Researcher: The target is a core-binding (CB) domain-containing protein from Enterobacterales: MTFEQLLEEYFFARLLRPDTQSCYCTAVNQFTHWRNVLPAEVTPHMVLEWRHYLLNVRCIKPVSWNHYMRHMRALYNFAIEQGLLEQFINPFQKTSLWESRKKKKTLTRE

The starting nanobody, numbered sequentially, is: QVQLQESGGGLVQPGGSLRLSCAASGTISSTFMLGWYRQAPGKERELVASITSGGYTSYAESVEGRFTISRDNVKNTLYLQMNSLKPEDTAMYYCRDLLGDSWGQGTQVTVSS

Predicted starting complex, target first:
């Protein structure tokens, strides 16, 4: 499953206007130009690395980071819900980023 | 890498029609999503029509029902049929690979009596 295939499935399912489609394409483009990986290969740690790169190396505005995160999160929620990706944790979930550090500790203790 | 070149712009009266073409070089089958943007003087570029490799189209409200986007993967060409043109459609029109970094150079459309 490529990001292109995932975007096409999402756009078909959602019937989005072009402006909204463009926002998703921009978010995916920003991620894949930074790291050329498949959707299933993205980890919460990669998303933290991406945040650092965008905010501290590229110096984008925090509002732009929030927009990219919102779109990537929605895309992965759809992908997981529809069974297009086998993972059950969304790497772009705000709780996933914070919880991946804390949840790993808690879950492995059990 | 996809290179894009627009053509077909011009001067037209209100209510008229134009057909824009965008010739793509390189492998068009790898181009997921193509679109037409426009930029009126003093305004930001806006995406007015999009089409996926699977043929699914979407339109901005301002052009829906008047514009038709299409693609011919054999000819590596993207089209925009513009009908019932209005003065507010006056802009520089650009084709773009929405997932890639490729833009065309643009073609001017002027709708004036």
């Amino acid at each position: 499953m490529t990001f292109e295939q995932l975007l096409e499935e999402y756009f078909f399912a959602r019937l989005l206007r072009p402006d909204t489609q463009s926002c998703y394409c921009t978010a995916v483009n920003q991620f894949t130009h930074w790291r050329n990986v498949l959707p299933a290969e993205v980890t919460p740690h990669m998303v933290l690395e991406w945040r650092h790169y965008l905010l501290n190396v590229r110096c984008i505005k925090p509002v732009s980071w929030n927009h990219y995160m919102r779109h990537m999160r929605a895309l992965y929620n759809f992908a997981i819900e529809q069974g297009l990706l086998e993972q059950f944790i969304n790497p772009f979930q705000k709780t996933s980023l914070w919880e991946s550090r804390k949840k790993k500790k808690t879950l492995t203790r059990e | 890498q996809v290179q894009l070149q627009e053509s077909g712009g011009g001067l037209v009266q209100p209510g008229g029609s134009l057909r824009l073409s965008c010739a793509a070089s390189g492998t068009i089958s790898s181009t997921f999503m193509l679109g037409w943007y426009r930029q009126a003087p003093g305004k930001e570029r806006e995406l007015v029509a999009s089409i996926t490799s699977g043929g699914y189209t979407s339109y901005a409200e301002s052009v829906e029902g008047r514009f038709t986007i299409s693609r011919d993967n054999v000819k590596n060409t993207l089209y925009l049929q513009m009908n019932s043109l209005k003065p507010e459609d006056t802009a520089m029109y650009y084709c773009r690979d929405l997932l890639g970094d490729s833009w065309g150079q643009g073609t001017q459309v002027t709708v004036s009596s």

Modeller: All structures and binding outcomes here are computed predictions, not measurements.

Researcher: The first mutant is p.Thr31Val/p.Tyr56Asn. Binder Thr31 in CDR1 has no steady contact, while Tyr56 in CDR2 rests on target Phe12. Beneficial, detrimental or neutral?

Modeller: Strongly beneficial in the prediction, so it becomes the reference for further swaps. Asn56 only grazes target Glu8 and Phe12, and binder Ser53 loses its hydrogen bond to Glu8. These contacts don't explain the gain.

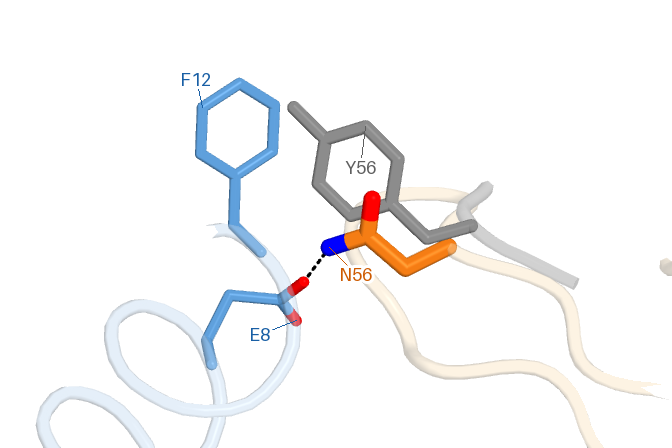
The p.Tyr56Asn swap, with the old side chain gray, the new one orange, and target Glu8 and Phe12 blue. Each close-up shows one of several predicted models, with close polar atoms joined by dashes; the text goes by what most predictions agree on, which may be fewer bonds.

Researcher: Binder Ser50 in CDR2 hydrogen-bonds to target Gln21. Is p.Ser50Asn/p.Asn56Tyr tolerated without loss of affinity?

Modeller: No, predicted affinity falls sharply. Asn50 keeps that bond and adds one to the backbone of target Pro18, while the restored Tyr56 makes only glancing contacts. An extra hydrogen bond guarantees nothing.

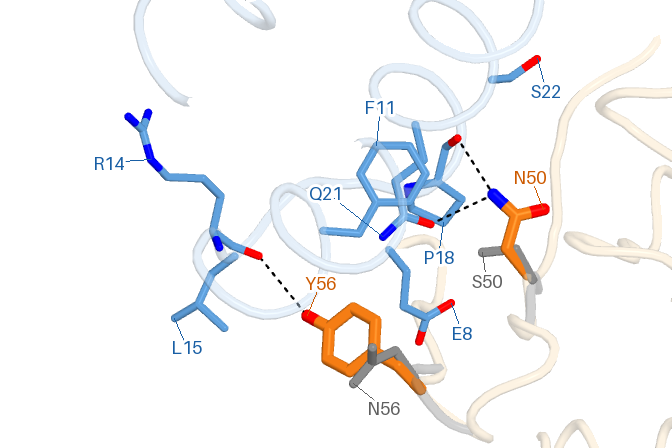
The p.Ser50Asn/p.Asn56Tyr swaps, with target residues including Phe11, Pro18 and Gln21.

Researcher: Binder Leu99 in CDR3 lies against target Glu4 and Cys25. Is p.Ser50Asn/p.Leu99Ile likely to harm binding?

Modeller: Yes, it is predicted to be very harmful. Ile99 only brushes target Cys25 and Asn29, and Asn50 trades target Gln21 for Pro18. Both Asn50 mutants fare badly, hinting that serine fits better, though neither isolates the swap.

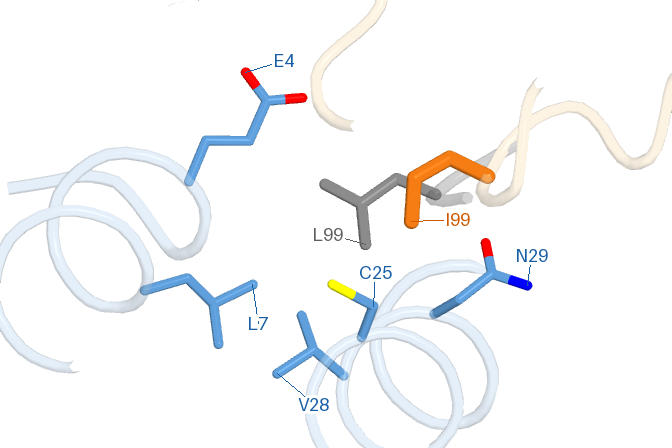
The p.Leu99Ile swap near target Glu4, Cys25 and Asn29.

Researcher: Binder Phe32 in CDR1 contacts target Glu4, Leu7 and Glu8. Claim: p.Phe32Met/p.Asn56Lys and the reference bind about equally. True or false?

Modeller: False; it is predicted to bind far worse, and cannot be placed reliably. Flexible methionine may substitute poorly for a flat ring against the helix, but lysine could also be responsible.

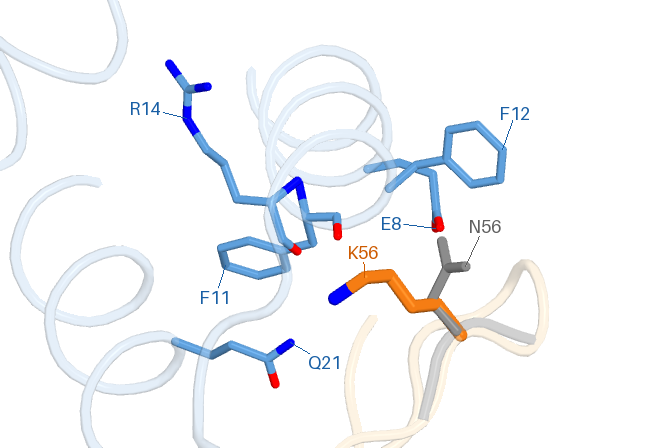
The p.Asn56Lys swap laid onto the earlier pose, near target Glu8 and Phe12.

Researcher: Neither binder Val31 nor Gly100 in CDR3 steadily touches the target. Which label fits p.Val31Ile/p.Gly100Asp?

Modeller: Beneficial, as modelled, and this is the new reference. Neither new residue makes steady contact, but binder Phe32 and Met33 gain target Cys25, binder Thr52 gains target Phe11, and binder Leu99 leaves target Glu4. The effect may be indirect, through loop shape.

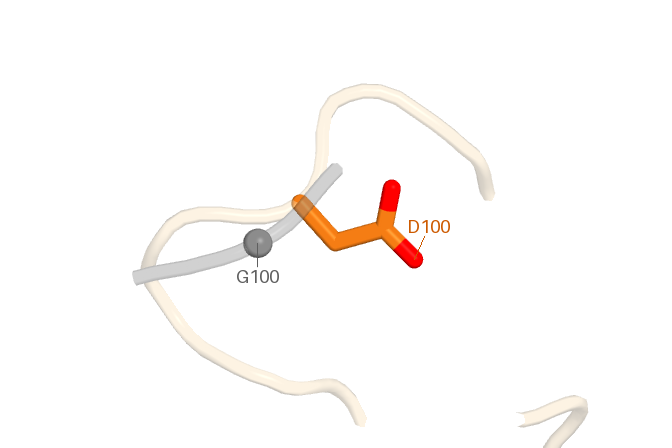
The p.Gly100Asp swap, with the old binder laid onto the new pose and no target residue close enough to draw.

Researcher: Binder Ser58 in CDR2 hydrogen-bonds to the backbone of target Leu16 and touches Pro18; binder Asn56 still skims target Glu8 and Phe12. Is p.Asn56Arg/p.Ser58Arg tolerated?

Modeller: No, predicted affinity drops steeply, with no dependable pose. A small hydroxyl can sit close to a backbone, an arrangement arginine probably cannot reproduce.

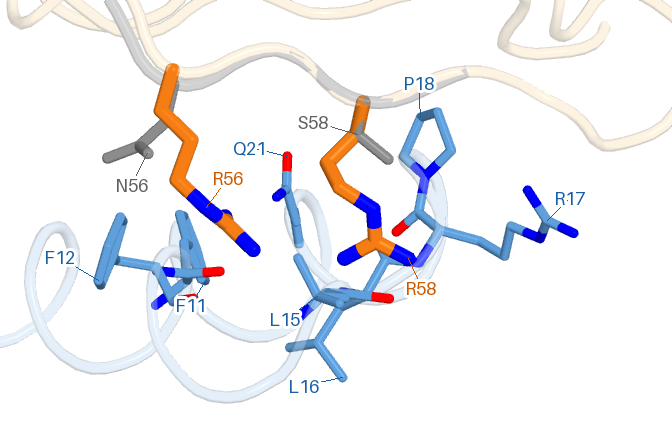
The p.Asn56Arg/p.Ser58Arg swaps laid onto the earlier pose, near target Phe12, Leu16 and Arg17.

Researcher: At those same positions, is p.Asn56Trp/p.Ser58Ala likely to be harmful?

Modeller: Yes, severely so in the prediction, and placement is uncertain. Alanine lacks the bonding hydroxyl, and tryptophan may be hard to accommodate.

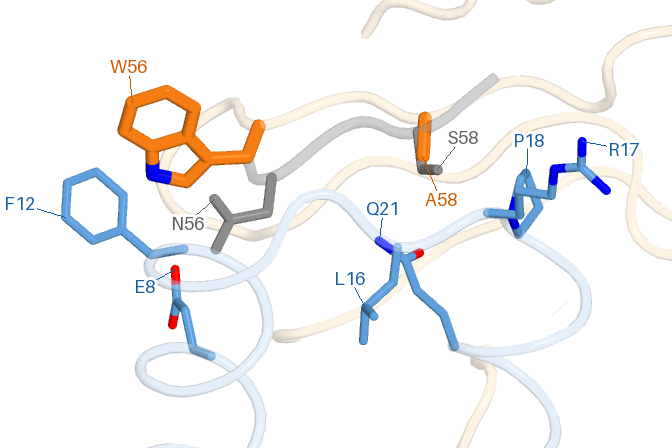
The p.Asn56Trp/p.Ser58Ala swaps near target Phe12, Leu16 and Pro18.

Researcher: Binder Phe32 now spans target Glu4, Leu7, Glu8, Phe11 and Cys25, while binder Leu99 meets target Cys25 and Asn29. True or false: p.Phe32His/p.Leu99Tyr matches the reference?

Modeller: False; expected binding is far weaker, with no trustworthy pose. Both swaps add polarity, which may suit this shared packing surface poorly.

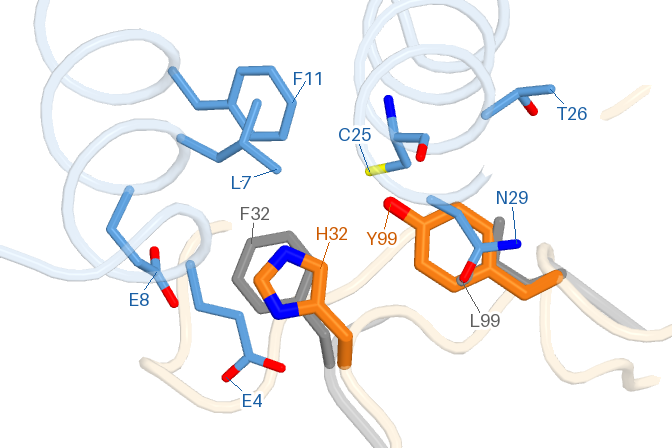
The p.Phe32His/p.Leu99Tyr swaps laid onto the earlier pose, near target Leu7, Phe11 and Cys25.

Researcher: Binder Met33 in CDR1 touches target Phe11, Gln21 and Cys25. The backbone of CDR2's Gly54 hydrogen-bonds to target Glu8, and CDR3's Leu98 meets target Ser22. How would you label p.Met33Leu/p.Gly54Arg/p.Leu98Ile?

Modeller: Beneficial by prediction, so all three enter the reference. Leu33 keeps Gln21 and Cys25, though it and binder Thr52 lose Phe11. Ile98 keeps Ser22. Arg54 lies along Glu8 and forms a salt bridge with target Glu9. A positive charge plausibly suits this acidic helix, but no swap can be credited alone.

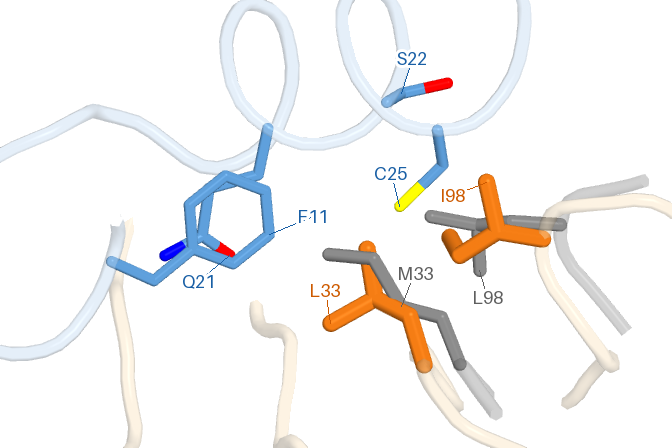
The p.Met33Leu/p.Leu98Ile swaps with target Phe11, Gln21, Ser22 and Cys25.

Researcher: Is p.Leu33Gln/p.Ile98Ser tolerated at those contacts with target Gln21, Cys25 and Ser22?

Modeller: No, much of the predicted affinity is lost, and the pose is unresolved. Although Gln21 and Ser22 are polar, their helix seems to favor nonpolar partners at these positions.

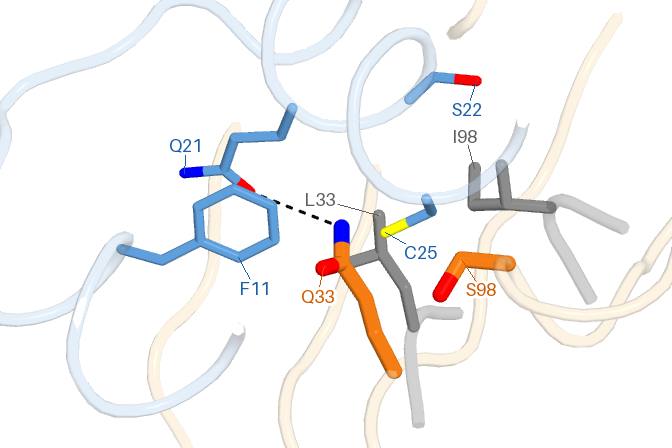
The p.Leu33Gln/p.Ile98Ser swaps near target Gln21, Ser22 and Cys25.

Researcher: Binder Phe32 and Leu33 share target Cys25. Would p.Phe32Arg/p.Leu33Ala hurt?

Modeller: Yes, a large loss is predicted, without a reliable pose. Burying arginine's charge is probably costly, and alanine may leave a gap.

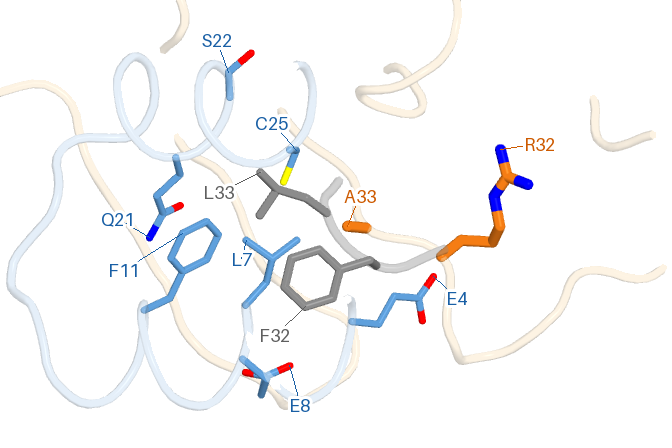
The p.Phe32Arg/p.Leu33Ala swaps laid onto the earlier pose, near target Leu7, Phe11 and Cys25.

Researcher: Binder Ser30 in CDR1 grazes target Glu4, on Phe32's patch. Claim: p.Ser30Asp/p.Phe32Ile binds about as well as the reference.

Modeller: False; modelled binding is far worse, even though binder Ser53 and Arg54 gain polar bonds to target Glu8. Asp30 has no steady contact, and Ile32 only skims the patch, missing target Phe11. Being hydrophobic may not suffice without the ring's reach.

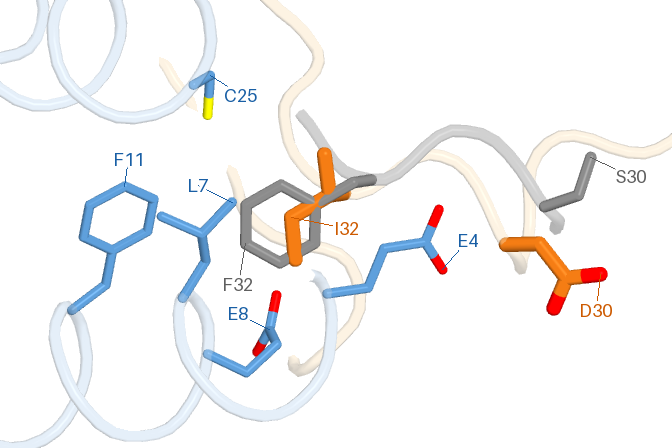
The p.Ser30Asp/p.Phe32Ile swaps near target Glu4, Glu8 and Phe11.

Researcher: Which label fits p.Phe32Val/p.Leu99Ala, where both old residues lean on target Cys25?

Modeller: Strongly detrimental in the prediction, with no convincing placement. Shortening both side chains probably hollows out the interface.

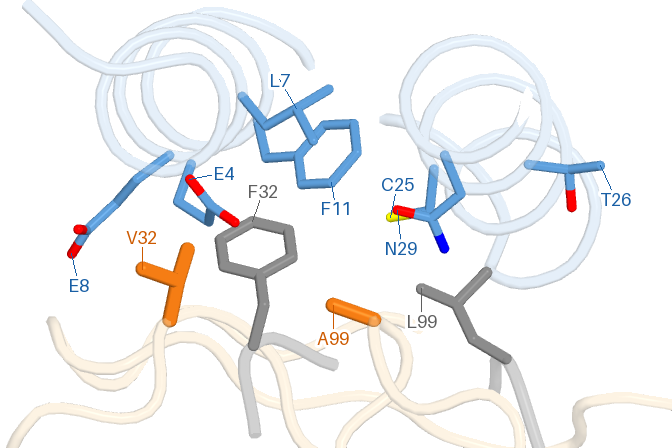
The p.Phe32Val/p.Leu99Ala swaps near target Leu7, Cys25 and Asn29.

Researcher: Binder Ser30 and Ser53 brush target Glu4 and Glu8 respectively, and binder Ser50 bonds to target Gln21. Does p.Ser30Met/p.Ser50Gly/p.Ser53Tyr preserve affinity?

Modeller: No, computed affinity is far lower and the pose is uncertain. Glycine removes the hydroxyl that bonds to Gln21, though the two bulkier replacements may matter too.

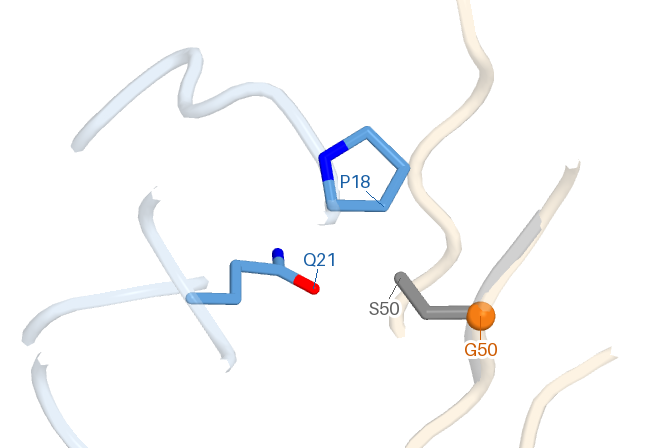
The p.Ser50Gly swap laid onto the earlier pose, with target Pro18 and Gln21.

Researcher: Binder Leu33 and Ser50 both contact target Gln21. Is p.Leu33Ile/p.Ser50Ile likely to be harmful?

Modeller: Yes, predicted binding suffers greatly. Ile33 retains only target Cys25, while Ile50 touches target Pro18 and Gln21 without a hydrogen bond. Packing apparently fails to replace what Gln21 loses.

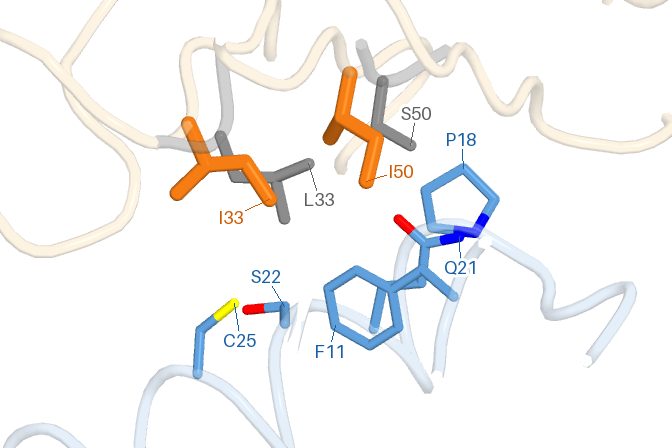
The p.Leu33Ile/p.Ser50Ile swaps near target Pro18, Gln21 and Cys25.

Researcher: The mutant p.Ser30Tyr/p.Phe32Gly/p.Arg54Leu changes residues facing the target helix bearing Glu4, Glu8 and Glu9. True or false: it binds like the reference?

Modeller: False; it is expected to bind far worse, and no clear pose emerges. Removing the phenyl ring and the salt-bridging charge could each contribute.

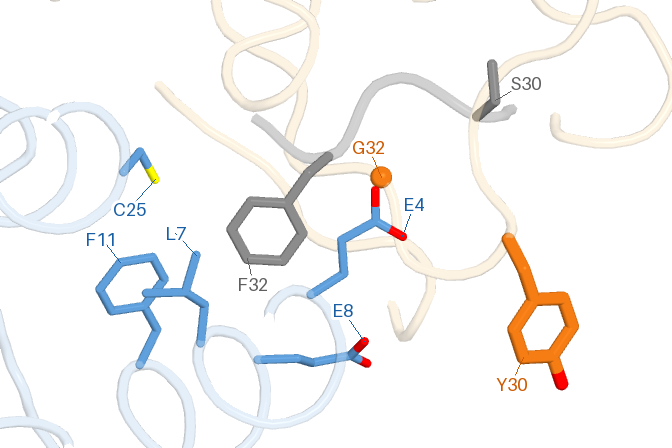
The p.Ser30Tyr/p.Phe32Gly swaps near target Glu4, Leu7 and Phe11.

Researcher: Binder Phe32 covers its usual patch, and binder Asn56 lightly touches target Glu8, Phe11 and Phe12. Is p.Phe32His/p.Asn56Gly beneficial, detrimental or neutral?

Modeller: Highly detrimental, as computed. His32 hydrogen-bonds to target Glu8 and touches Glu4 and Gln5, but leaves Leu7, Phe11 and Cys25. Gly56 has no steady contact, and binder Leu33 moves from target Gln21 and Cys25 to Leu7, Glu8 and Phe11. CDR1 seems to stop bridging the two helices.

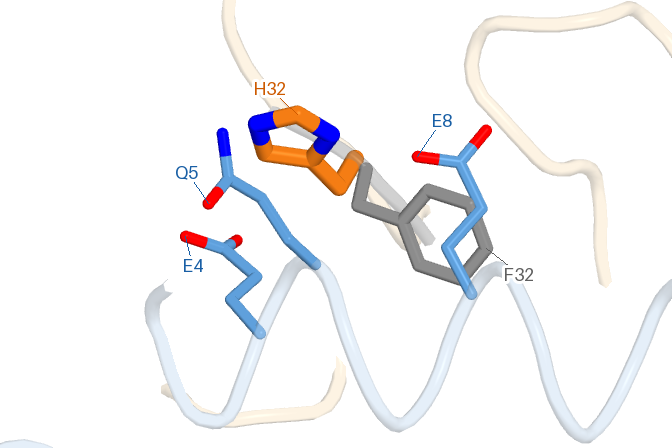
The p.Phe32His swap with target Glu4, Gln5 and Glu8, the old binder laid onto the new pose.

Researcher: Is p.Phe32Leu/p.Ser58Asp tolerated, replacing that same ring and the serine bonded to target Leu16?

Modeller: No, predicted affinity falls a long way, leaving the pose in doubt. Leucine may underfill the ring's space, and charged aspartate cannot donate a hydrogen bond as serine can.

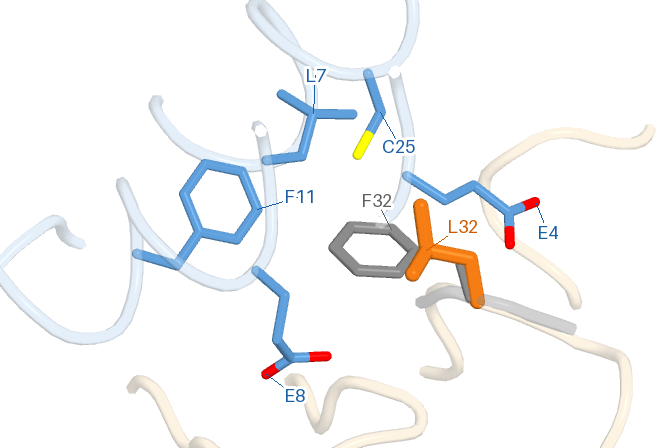
The p.Phe32Leu swap laid onto the earlier pose, near target Leu7, Phe11 and Cys25.

Researcher: Binder Arg54 pairs with target Glu9, and binder Leu99 rests against target Cys25 and Asn29. Would p.Arg54Met/p.Leu99Tyr harm binding?

Modeller: Yes, heavily, according to the prediction. Tyr99 reaches target Glu4, Leu7, Cys25 and Val28, with a backbone hydrogen bond to Asn29. Met54 keeps target Glu8 but has no salt bridge, and binder Leu33 loses target Gln21. Those losses may outweigh tyrosine's wider reach.

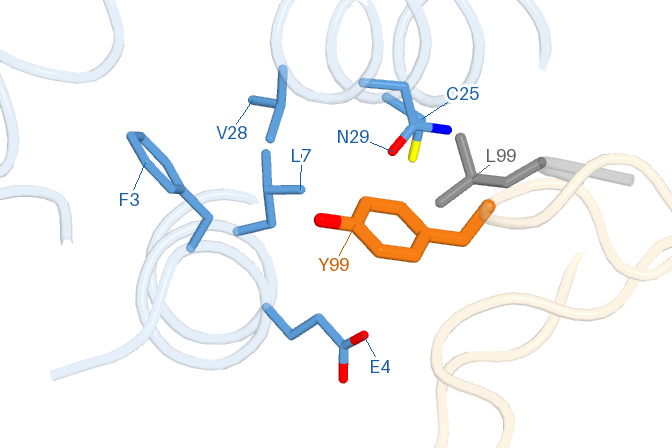
The p.Leu99Tyr swap near target Leu7, Cys25, Val28 and Asn29, the old binder laid onto the new pose.

Researcher: Which design is best overall?

Modeller: The one carrying p.Thr31Ile/p.Met33Leu/p.Gly54Arg/p.Tyr56Asn/p.Leu98Ile/p.Gly100Asp. It is predicted to bind far better than the start, with a confidently modelled interface: QVQLQESGGGLVQPGGSLRLSCAASGTISSIFLLGWYRQAPGKERELVASITSRGNTSYAESVEGRFTISRDNVKNTLYLQMNSLKPEDTAMYYCRDILDDSWGQGTQVTVSS

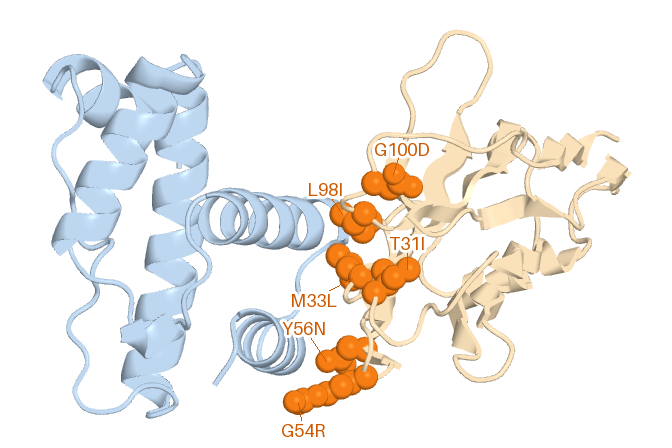
The final complex, with the target pale blue, the binder pale orange and side chains differing from the start as orange spheres.

Researcher: What does this target want from a binder?

Modeller: The predictions favor a nonpolar cluster across its two helices: binder Phe32 reaching target Leu7, Phe11 and Cys25, supported by aliphatic side chains at binder positions 33, 98 and 99. They favor small hydroxyl residues at binder positions 50 and 58, for target Gln21 and the Leu16 backbone, along with arginine at 54 facing target Glu9 and a lightly engaged asparagine at 56.

The modelled interface also uses binder Thr52 against target Glu8, binder Leu47 against target Pro18, and binder Tyr59 and Glu64 against target Arg17, though no swap tests them.

The predictions disfavor mutants that replace Phe32, shrink the cluster or make it polar, or remove the two bonding serines, even when new contacts appear. Every mutant combines swaps, so each single-position preference remains an inference.